Interviewer: The target is small ribosomal subunit protein bS6 from Chloroflexota.

Target sequence: MDVITERIYDYEIGMIVTPDATEEELSSIIDKVNTLITDSGGSVKETDIRGVKRMLYPIKKFREGLYVFQQFSVESNKVSVINNHLNINQSVLRYLITRL

Starting minibinder: DEEEFEEILKKIYEKFVKYIREFAEKYEEKIEKLLKDKNNYGKKLDNILDQFAINLFFAADSKKSESRRKALNSAFKYEKKIQEFFDEIEEELQ

A model of the two together, with the target as the first chain:
Amino acid sequence: MDVITERIYDYEIGMIVTPDATEEELSSIIDKVNTLITDSGGSVKETDIRGVKRMLYPIKKFREGLYVFQQFSVESNKVSVINNHLNINQSVLRYLITRL
Amino acid sequence: DEEEFEEILKKIYEKFVKYIREFAEKYEEKIEKLLKDKNNYGKKLDNILDQFAINLFFAADSKKSESRRKALNSAFKYEKKIQEFFDEIEEELQ
């Protein structure tokens, strides 16, 4: 645990965005995430906008959400930058970053 | 395989909802008051539910099998945590 290794890994981020987000708002969210990835020395591999989907149960009284998945690579110590950004974005209902 | 995985997630969700509903019906106003007043129980419950839901939502919809497997394992962890949370609450309501 005392040795920090800066390795590049592949990650997937899933996001659920408020279903009333405009195309401009959604593009802004995705562009900011892309910028954070590239500013961290990583690369975006794929972005899959799934559209509005019904959730298993409501979040903030929304029963649907806009689902977006992105695959990217970045040094593992840079994932927290992306986490911190997503935590403060009010249009992002939920997100999950998974190392592949 | 994907259909089997989704069916498993649906059963987990249904069991979870049933458990919460039964608990809420049993204690009605008492649980609502306790969740607002003591030891941040409301905040703790919200966090456990959020983590459970996040993992179930993404396990159902990710196309990456590793993401789905990791999310499902995490959902089971939070399912256990919610049962422990309600066990603790039930002891305090007696």

All structures and binding effects here are computed predictions, not measurements.

The first candidate is F57->L + S67->L. Binder F57 rests against target I16, M55, L56 and Y57, while binder S67 hydrogen-bonds to target E12 and touches T98. Is this predicted to strengthen or weaken binding?

Designer: It is predicted to weaken it, so the starting design remains the parent sequence. No reliable bound arrangement emerges. Leucine lacks both phenylalanine's flat ring and serine's hydroxyl, and either difference could matter.

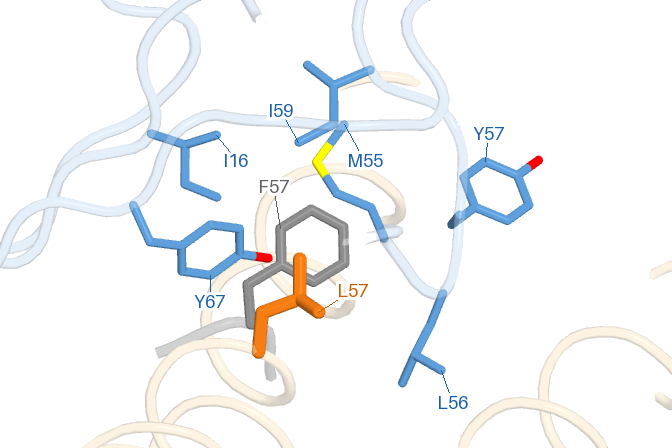
F57->L beside target I16, M55, L56 and Y57, with the old side chain gray, the new one orange and target residues blue. These views use one predicted model apiece and draw its polar contacts as dashes; a bond that most other predictions lack is treated as absent in the text.

Interviewer: Take S62->L + K63->T + S67->Y. Both binder serines hydrogen-bond to target E12, and binder K63 forms a salt bridge with target D48. Is this an improvement over the parent sequence?

Designer: No, it's a predicted step backward, with no trustworthy complex. Bulky replacements may crowd target E12, and threonine cannot keep the salt bridge.

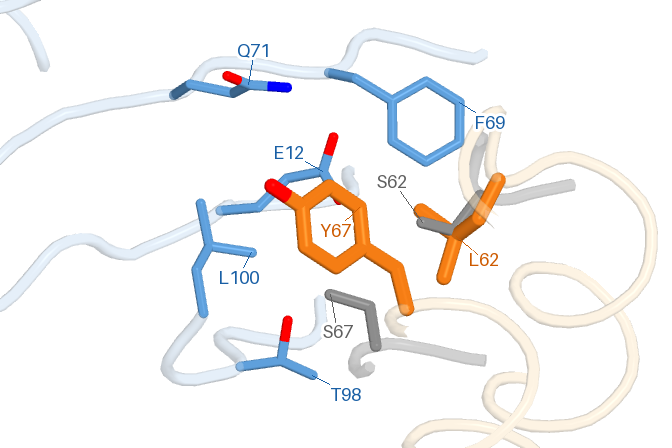
S67->Y and S62->L near target E12, F69 and T98.

Interviewer: Binder F58 lies across the target's strands, touching G14, M15, I16, F69, Y95 and L96. Binder K64 meets target E12, Q71 and L100. Does binding get worse or better with F58->Q + K64->N?

Designer: Worse, the prediction suggests, and the binder's placement is uncertain. I suspect polar glutamine suits that largely hydrophobic patch poorly, though the shortened loop side chain may contribute.

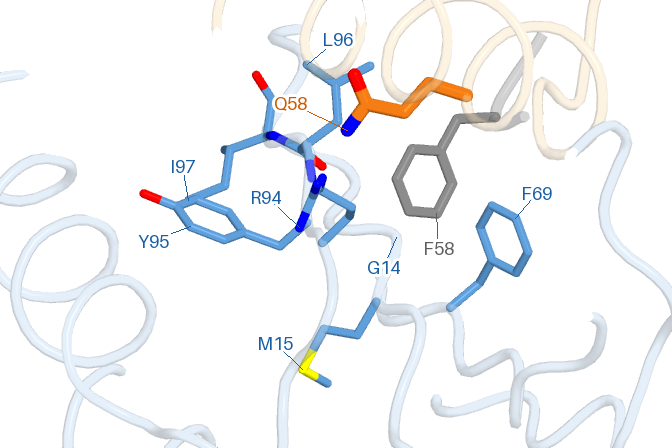
F58->Q, laid onto the earlier design's pose, near target G14, M15, F69 and L96.

Interviewer: Binder A24, in helix 1, has no steady contact with the target, while binder S67 bonds to target E12. How does A24->L + S67->A alter the interaction?

Designer: It leaves the predicted interaction about the same, and the parent sequence stays. Binder L24 also makes no lasting contact, and A67 still touches target T98 but loses the hydrogen bond. That bond seems dispensable here, so the earlier trouble at position 67, if any, may be bulk.

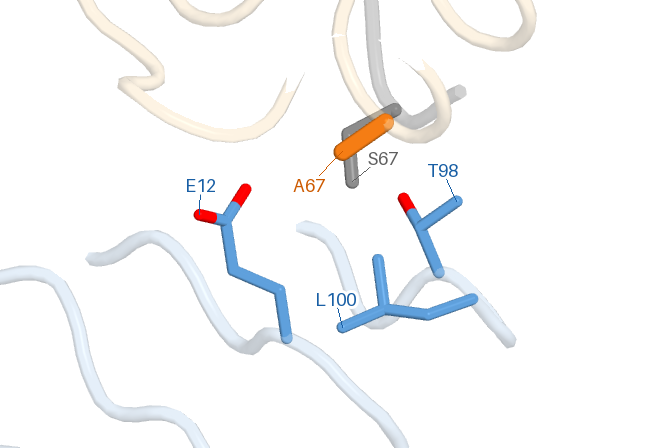
S67->A beside target E12, T98 and L100.

Interviewer: Binder Y13 and F57 both lean on target L56 and Y57, and binder K63 pairs with target D48. Is Y13->K + F57->G + K63->R affinity-enhancing, affinity-reducing or neutral?

Designer: Affinity-reducing, as modelled, without a dependable pose. Removing two rings from the same target loop may leave too little holding this parent in place.

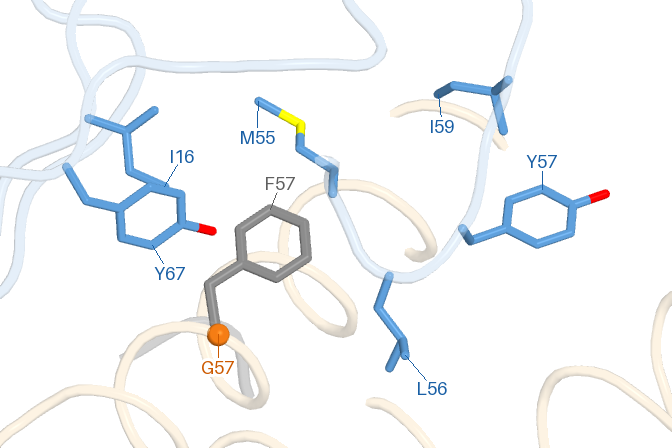
F57->G near target I16, M55, L56 and Y57.

Interviewer: Y13->L + F58->Y changes the binder's ring against target L56 and Y57, and its ring on the target's strands. Does it bind better or worse than the parent sequence?

Designer: Worse, by prediction, with no clear docking position. Tyrosine adds only a hydroxyl, but a snug site may offer that group neither room nor a partner. Losing binder Y13 could also be responsible.

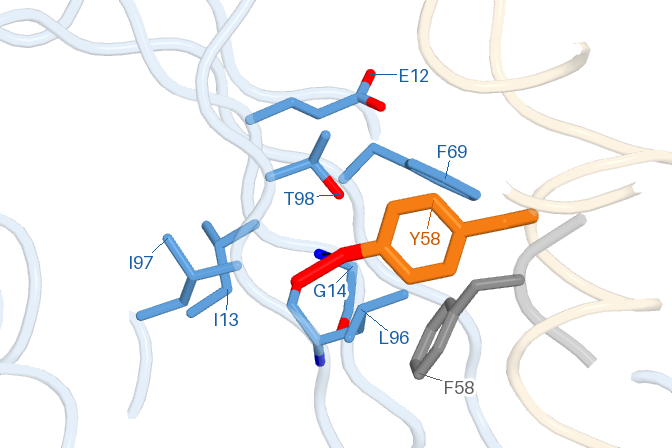
F58->Y among target E12, G14, F69 and L96.

Interviewer: Consider F57->G + K63->R with binder Y13 intact. The old residues contact the target's M55 to Y57 stretch and D48, respectively. Should binding strengthen or weaken?

Designer: It is predicted to weaken, and no convincing complex forms. Keeping binder Y13 is therefore not enough. Arginine preserves the charge, so I suspect the glycine, which removes packing and tends to loosen helices.

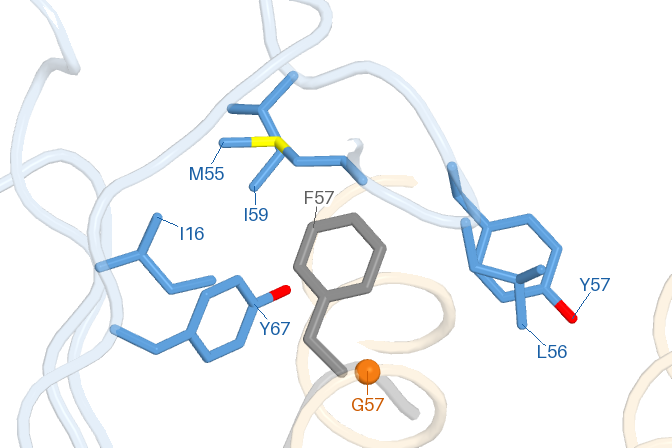
F57->G facing target M55, L56, Y57 and Y67.

Interviewer: Binder K63 bridges to target D48 close to R50, and binder E66 touches target L100. Is K63->T + E66->M an improvement?

Designer: No, the computed result is a step backward, with the pose unresolved. Methionine should suit a leucine neighbor, making the lost charge pair a plausible cause, but the swaps aren't separated.

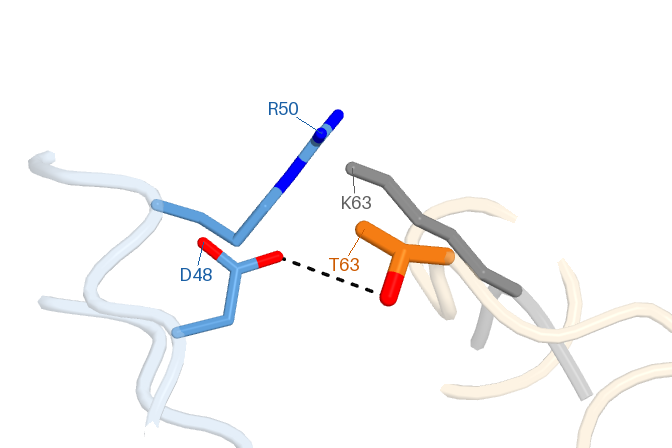
K63->T beside target D48 and R50.

Interviewer: F57->M + S62->N + S67->A replaces the binder's ring against target M55, L56 and Y57, plus both serines bonded to target E12. Does binding get worse or better?

Designer: Most likely worse, according to the prediction, so the starting design is still the parent sequence. There are no reliable contacts to inspect. Changing both serines may leave target E12 poorly partnered, or flexible methionine may fit less well than the ring.

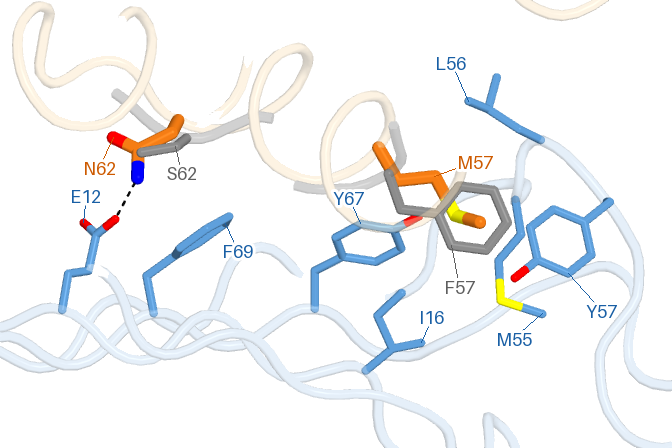
F57->M and S62->N near target E12, M55, L56 and F69.

Interviewer: Binder D61 forms a salt bridge with target K53 and lies against target Y67 and F69. What does D61->L do to the interaction?

Designer: The predicted interaction is enhanced, and this becomes the parent sequence. Binder L61 gives up the salt bridge but keeps those neighbors and a backbone hydrogen bond to target R50. Leucine probably suits the aromatic rings and lysine's hydrocarbon stem better than a carboxylate, which is costly to remove from water. Elsewhere, binder E2 pairs with target R50 and binder K10 reaches target L56, while binder F57 leaves target I16.

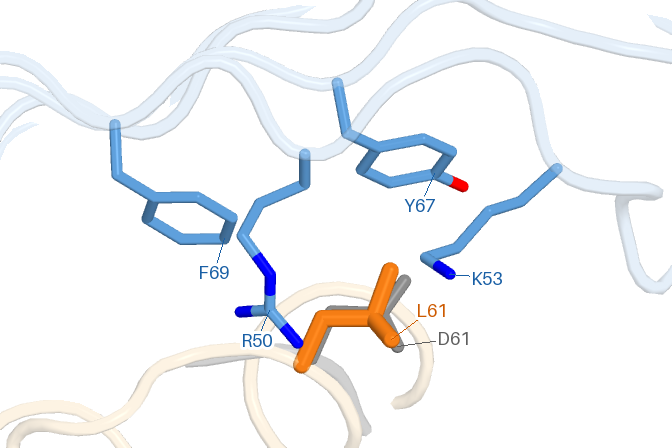
D61->L among target R50, K53, Y67 and F69.

Interviewer: In helix 4, binder K70 touches target T98 and bonds to the backbone of R99, near its positive charge. Binder A71 only grazes target L96. How would you classify K70->I + A71->Y?

Designer: As affinity-enhancing in the prediction, and both swaps carry forward. Binder I70 rests on target T98 and L100, while Y71 covers target L96 and hydrogen-bonds to E12. Relieving charge repulsion and filling a gap could each help.

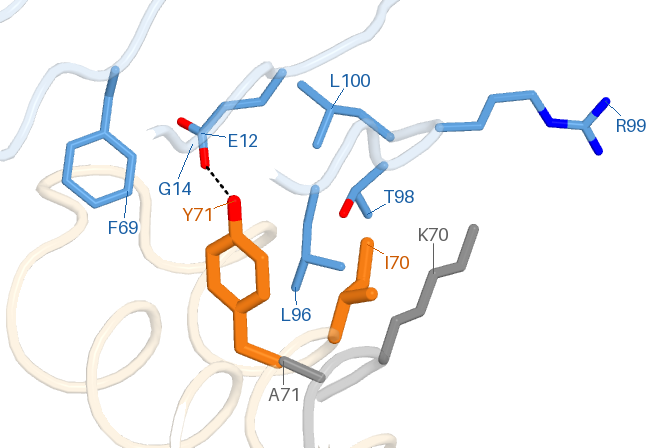
K70->I and A71->Y near target E12, L96, T98, R99 and L100.

Interviewer: F57->G + K63->R returns on this parent. Binder F57 now touches target M55, L56 and Y67, and binder K63 still pairs with target D48. Is binding better or worse?

Designer: Better, as computed, and the pair joins the parent sequence. Binder G57 hardly reaches the target, and R63 keeps lysine's contacts. New packing joins binder D50 to target Y57, binder L56 to target L56, and binder Y71 to target F69. The same pair hurts the starting design, so context matters. Perhaps the intervening swaps hold the binder well enough for it to settle differently without the ring.

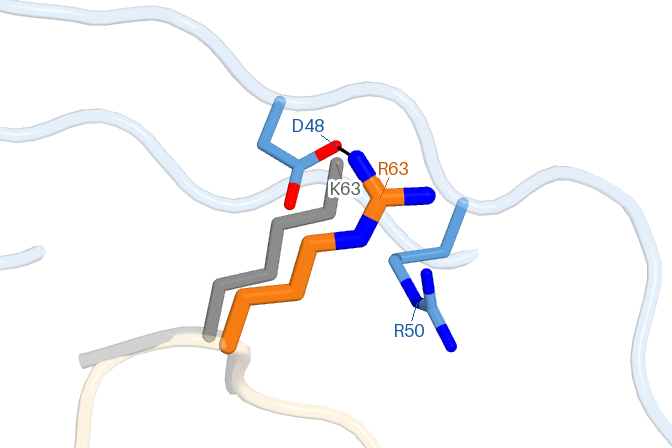
K63->R beside target D48 and R50.

Interviewer: Binder E66 lies against target L100. Is E66->M alone predicted to strengthen or weaken binding?

Designer: Neither; predicted binding stays about the same, so E66 remains. Methionine touches the same target leucine. This points toward K63->T as the problem in their earlier pairing, although the parent has since changed.

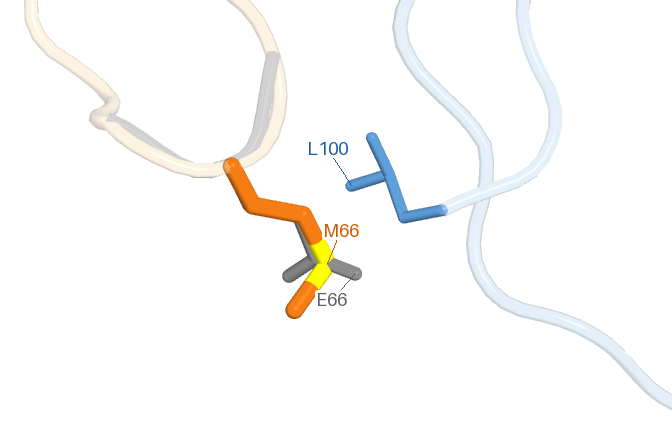
E66->M next to target L100.

Interviewer: Binder I54 contacts target R94 and L96, binder L56 meets target L56, and binder S62 touches target F69. Does I54->Y + L56->N + S62->F improve on the parent sequence?

Designer: No, it's a large predicted step backward, with no credible bound pose. Two added rings may overcrowd the interface, while asparagine sacrifices a hydrophobic contact and favors helices less. No single swap can be blamed.

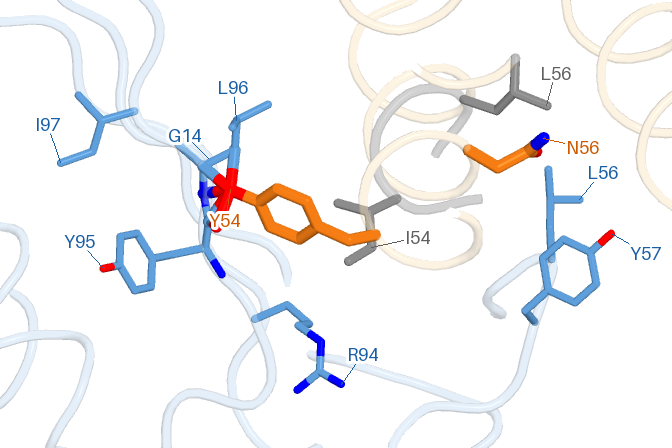
I54->Y and L56->N near target L56, Y57, R94 and L96.

Interviewer: In the binder's loop, R63 pairs with target D48, while K64 pairs with target E46 and touches Q71. Does R63->K + K64->D make binding worse or better?

Designer: Most likely neither, by prediction, and the parent sequence stands. Binder K63 retains its salt bridge. Binder D64 loses the pairing with target E46 and hydrogen-bonds to Q71, close to the negative E12. Those changes, with shifting contacts elsewhere, may roughly cancel.

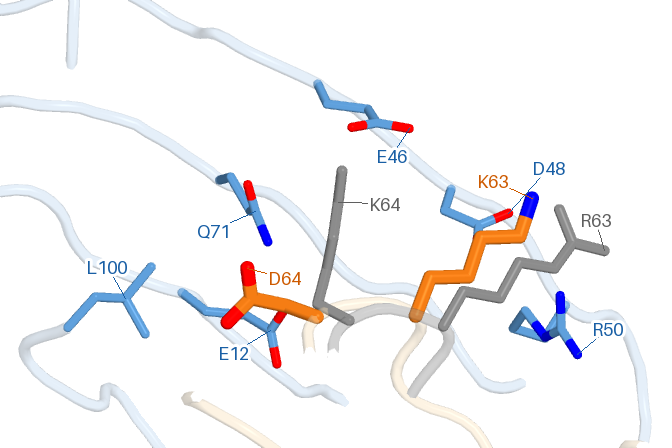
R63->K and K64->D near target E12, E46, D48 and Q71.

Interviewer: Binder D50 hydrogen-bonds to target Y57 and forms a salt bridge with R94. Binder L56 touches target L56. How does D50->T + L56->H alter the interaction?

Designer: The modelled interaction is enhanced, and both swaps are kept. Binder T50 stays against target Y57 without either polar link, and H56 still meets target L56. Binder D46 now hydrogen-bonds to target Y57, and binder L49 packs against that ring. A better fit around the tyrosine may outweigh the losses, which include binder E2's bridge to target R50.

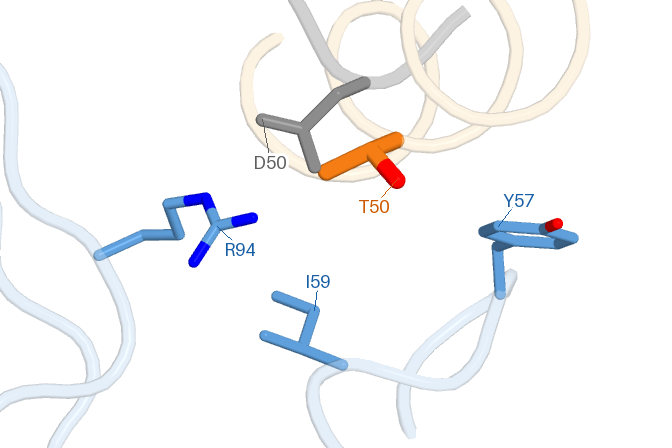
D50->T beside target Y57, I59 and R94.

Interviewer: Binder F58 covers target G14, M15, I16, Y67, F69 and L96, and binder S67 bonds to target E12. Is F58->I + S67->Y enhancing, reducing or neutral for affinity?

Designer: Strongly affinity-reducing in the prediction, so it is dropped. No pose is dependable. Branched isoleucine probably cannot reproduce the ring's broad coverage, and tyrosine may be too large at position 67.

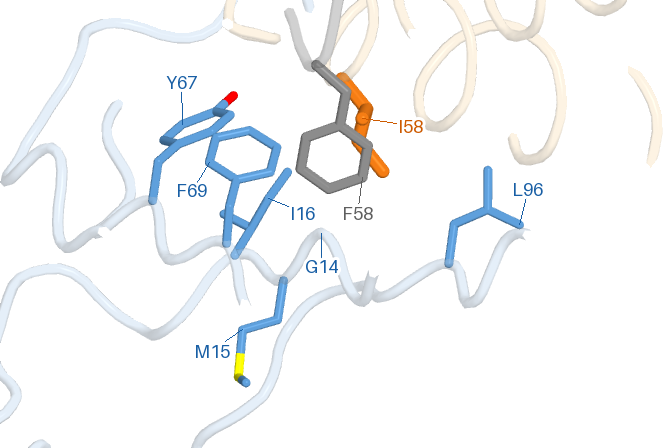
F58->I among target G14, M15, I16, Y67, F69 and L96.

Interviewer: Binder I8 has no stable target contact, A53 touches target L56 and Y57, and binder I54 touches target I59, R94 and L96. Does I8->A + A53->T + I54->V leave binding better or worse?

Designer: Better, as predicted, and all three carry forward. Binder T53 nestles against target M55 and L56 and hydrogen-bonds to the backbone of Y57. Binder V54 keeps target R94 and L96, while binder T50 picks up target I59. Binder F16 gains contact with target L56 as binder H56 loses it. The new backbone bond is a plausible contributor, though it isn't isolated.

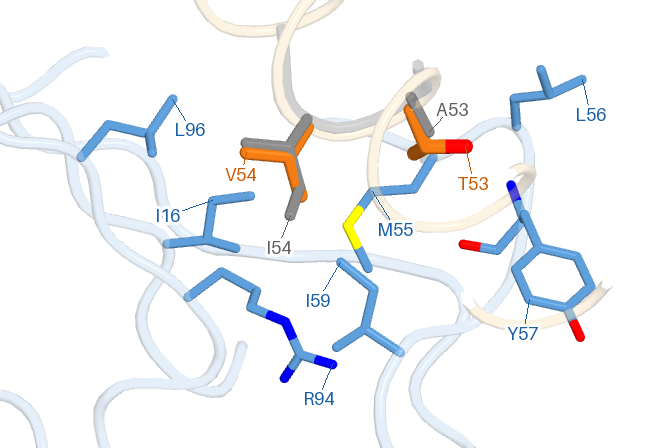
I54->V and A53->T near target M55, L56, Y57, R94 and L96.

Interviewer: Which design comes out best overall?

Designer: That candidate, which has a confidently modelled interface and is predicted to bind far better than the start. It carries I8->A + D50->T + A53->T + I54->V + L56->H + F57->G + D61->L + K63->R + K70->I + A71->Y.

Final sequence: DEEEFEEALKKIYEKFVKYIREFAEKYEEKIEKLLKDKNNYGKKLDNILTQFTVNHGFAALSRKSESRRIYLNSAFKYEKKIQEFFDEIEEELQ

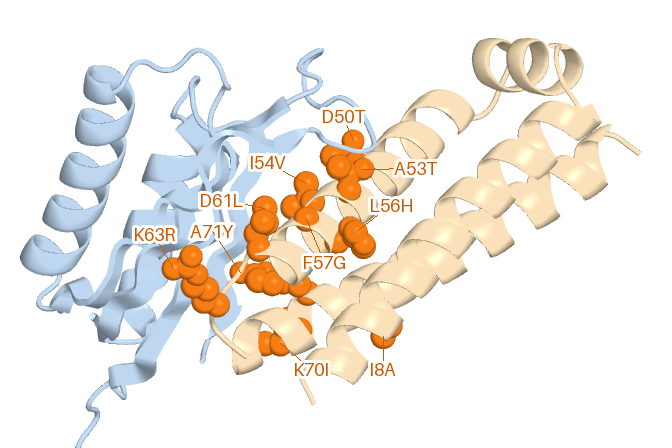
The final complex, with the target pale blue, the binder pale orange and side chains that differ from the start as orange spheres.

Interviewer: What does this target want from a binder?

Designer: The predictions favor hydrophobic coverage of its strands: phenylalanine at binder position 58, a modest aliphatic residue at 54, and leucine at 61 against target Y67 and F69. That leucine is the only gain traced to a single swap. As a pair, isoleucine at 70 and tyrosine at 71 extend the coverage around target T98 and L96.

They also favor well-placed polar groups. Binder S62, S67 and Y71 offer hydroxyls to target E12, and lysine or arginine at 63 pairs with target D48. The target's loop around L56 and Y57 is held by binder Y13, F16, V17 and L49, with hydrogen bonds from D46 and T53.

They argue against replacing binder F58, adding bulk at 54, 62 or 67, or removing the positive charge at 63, though each warning rests on combined swaps. Glycine at binder position 57, alongside R63, is favored only after the swaps at 61, 70 and 71 are in place.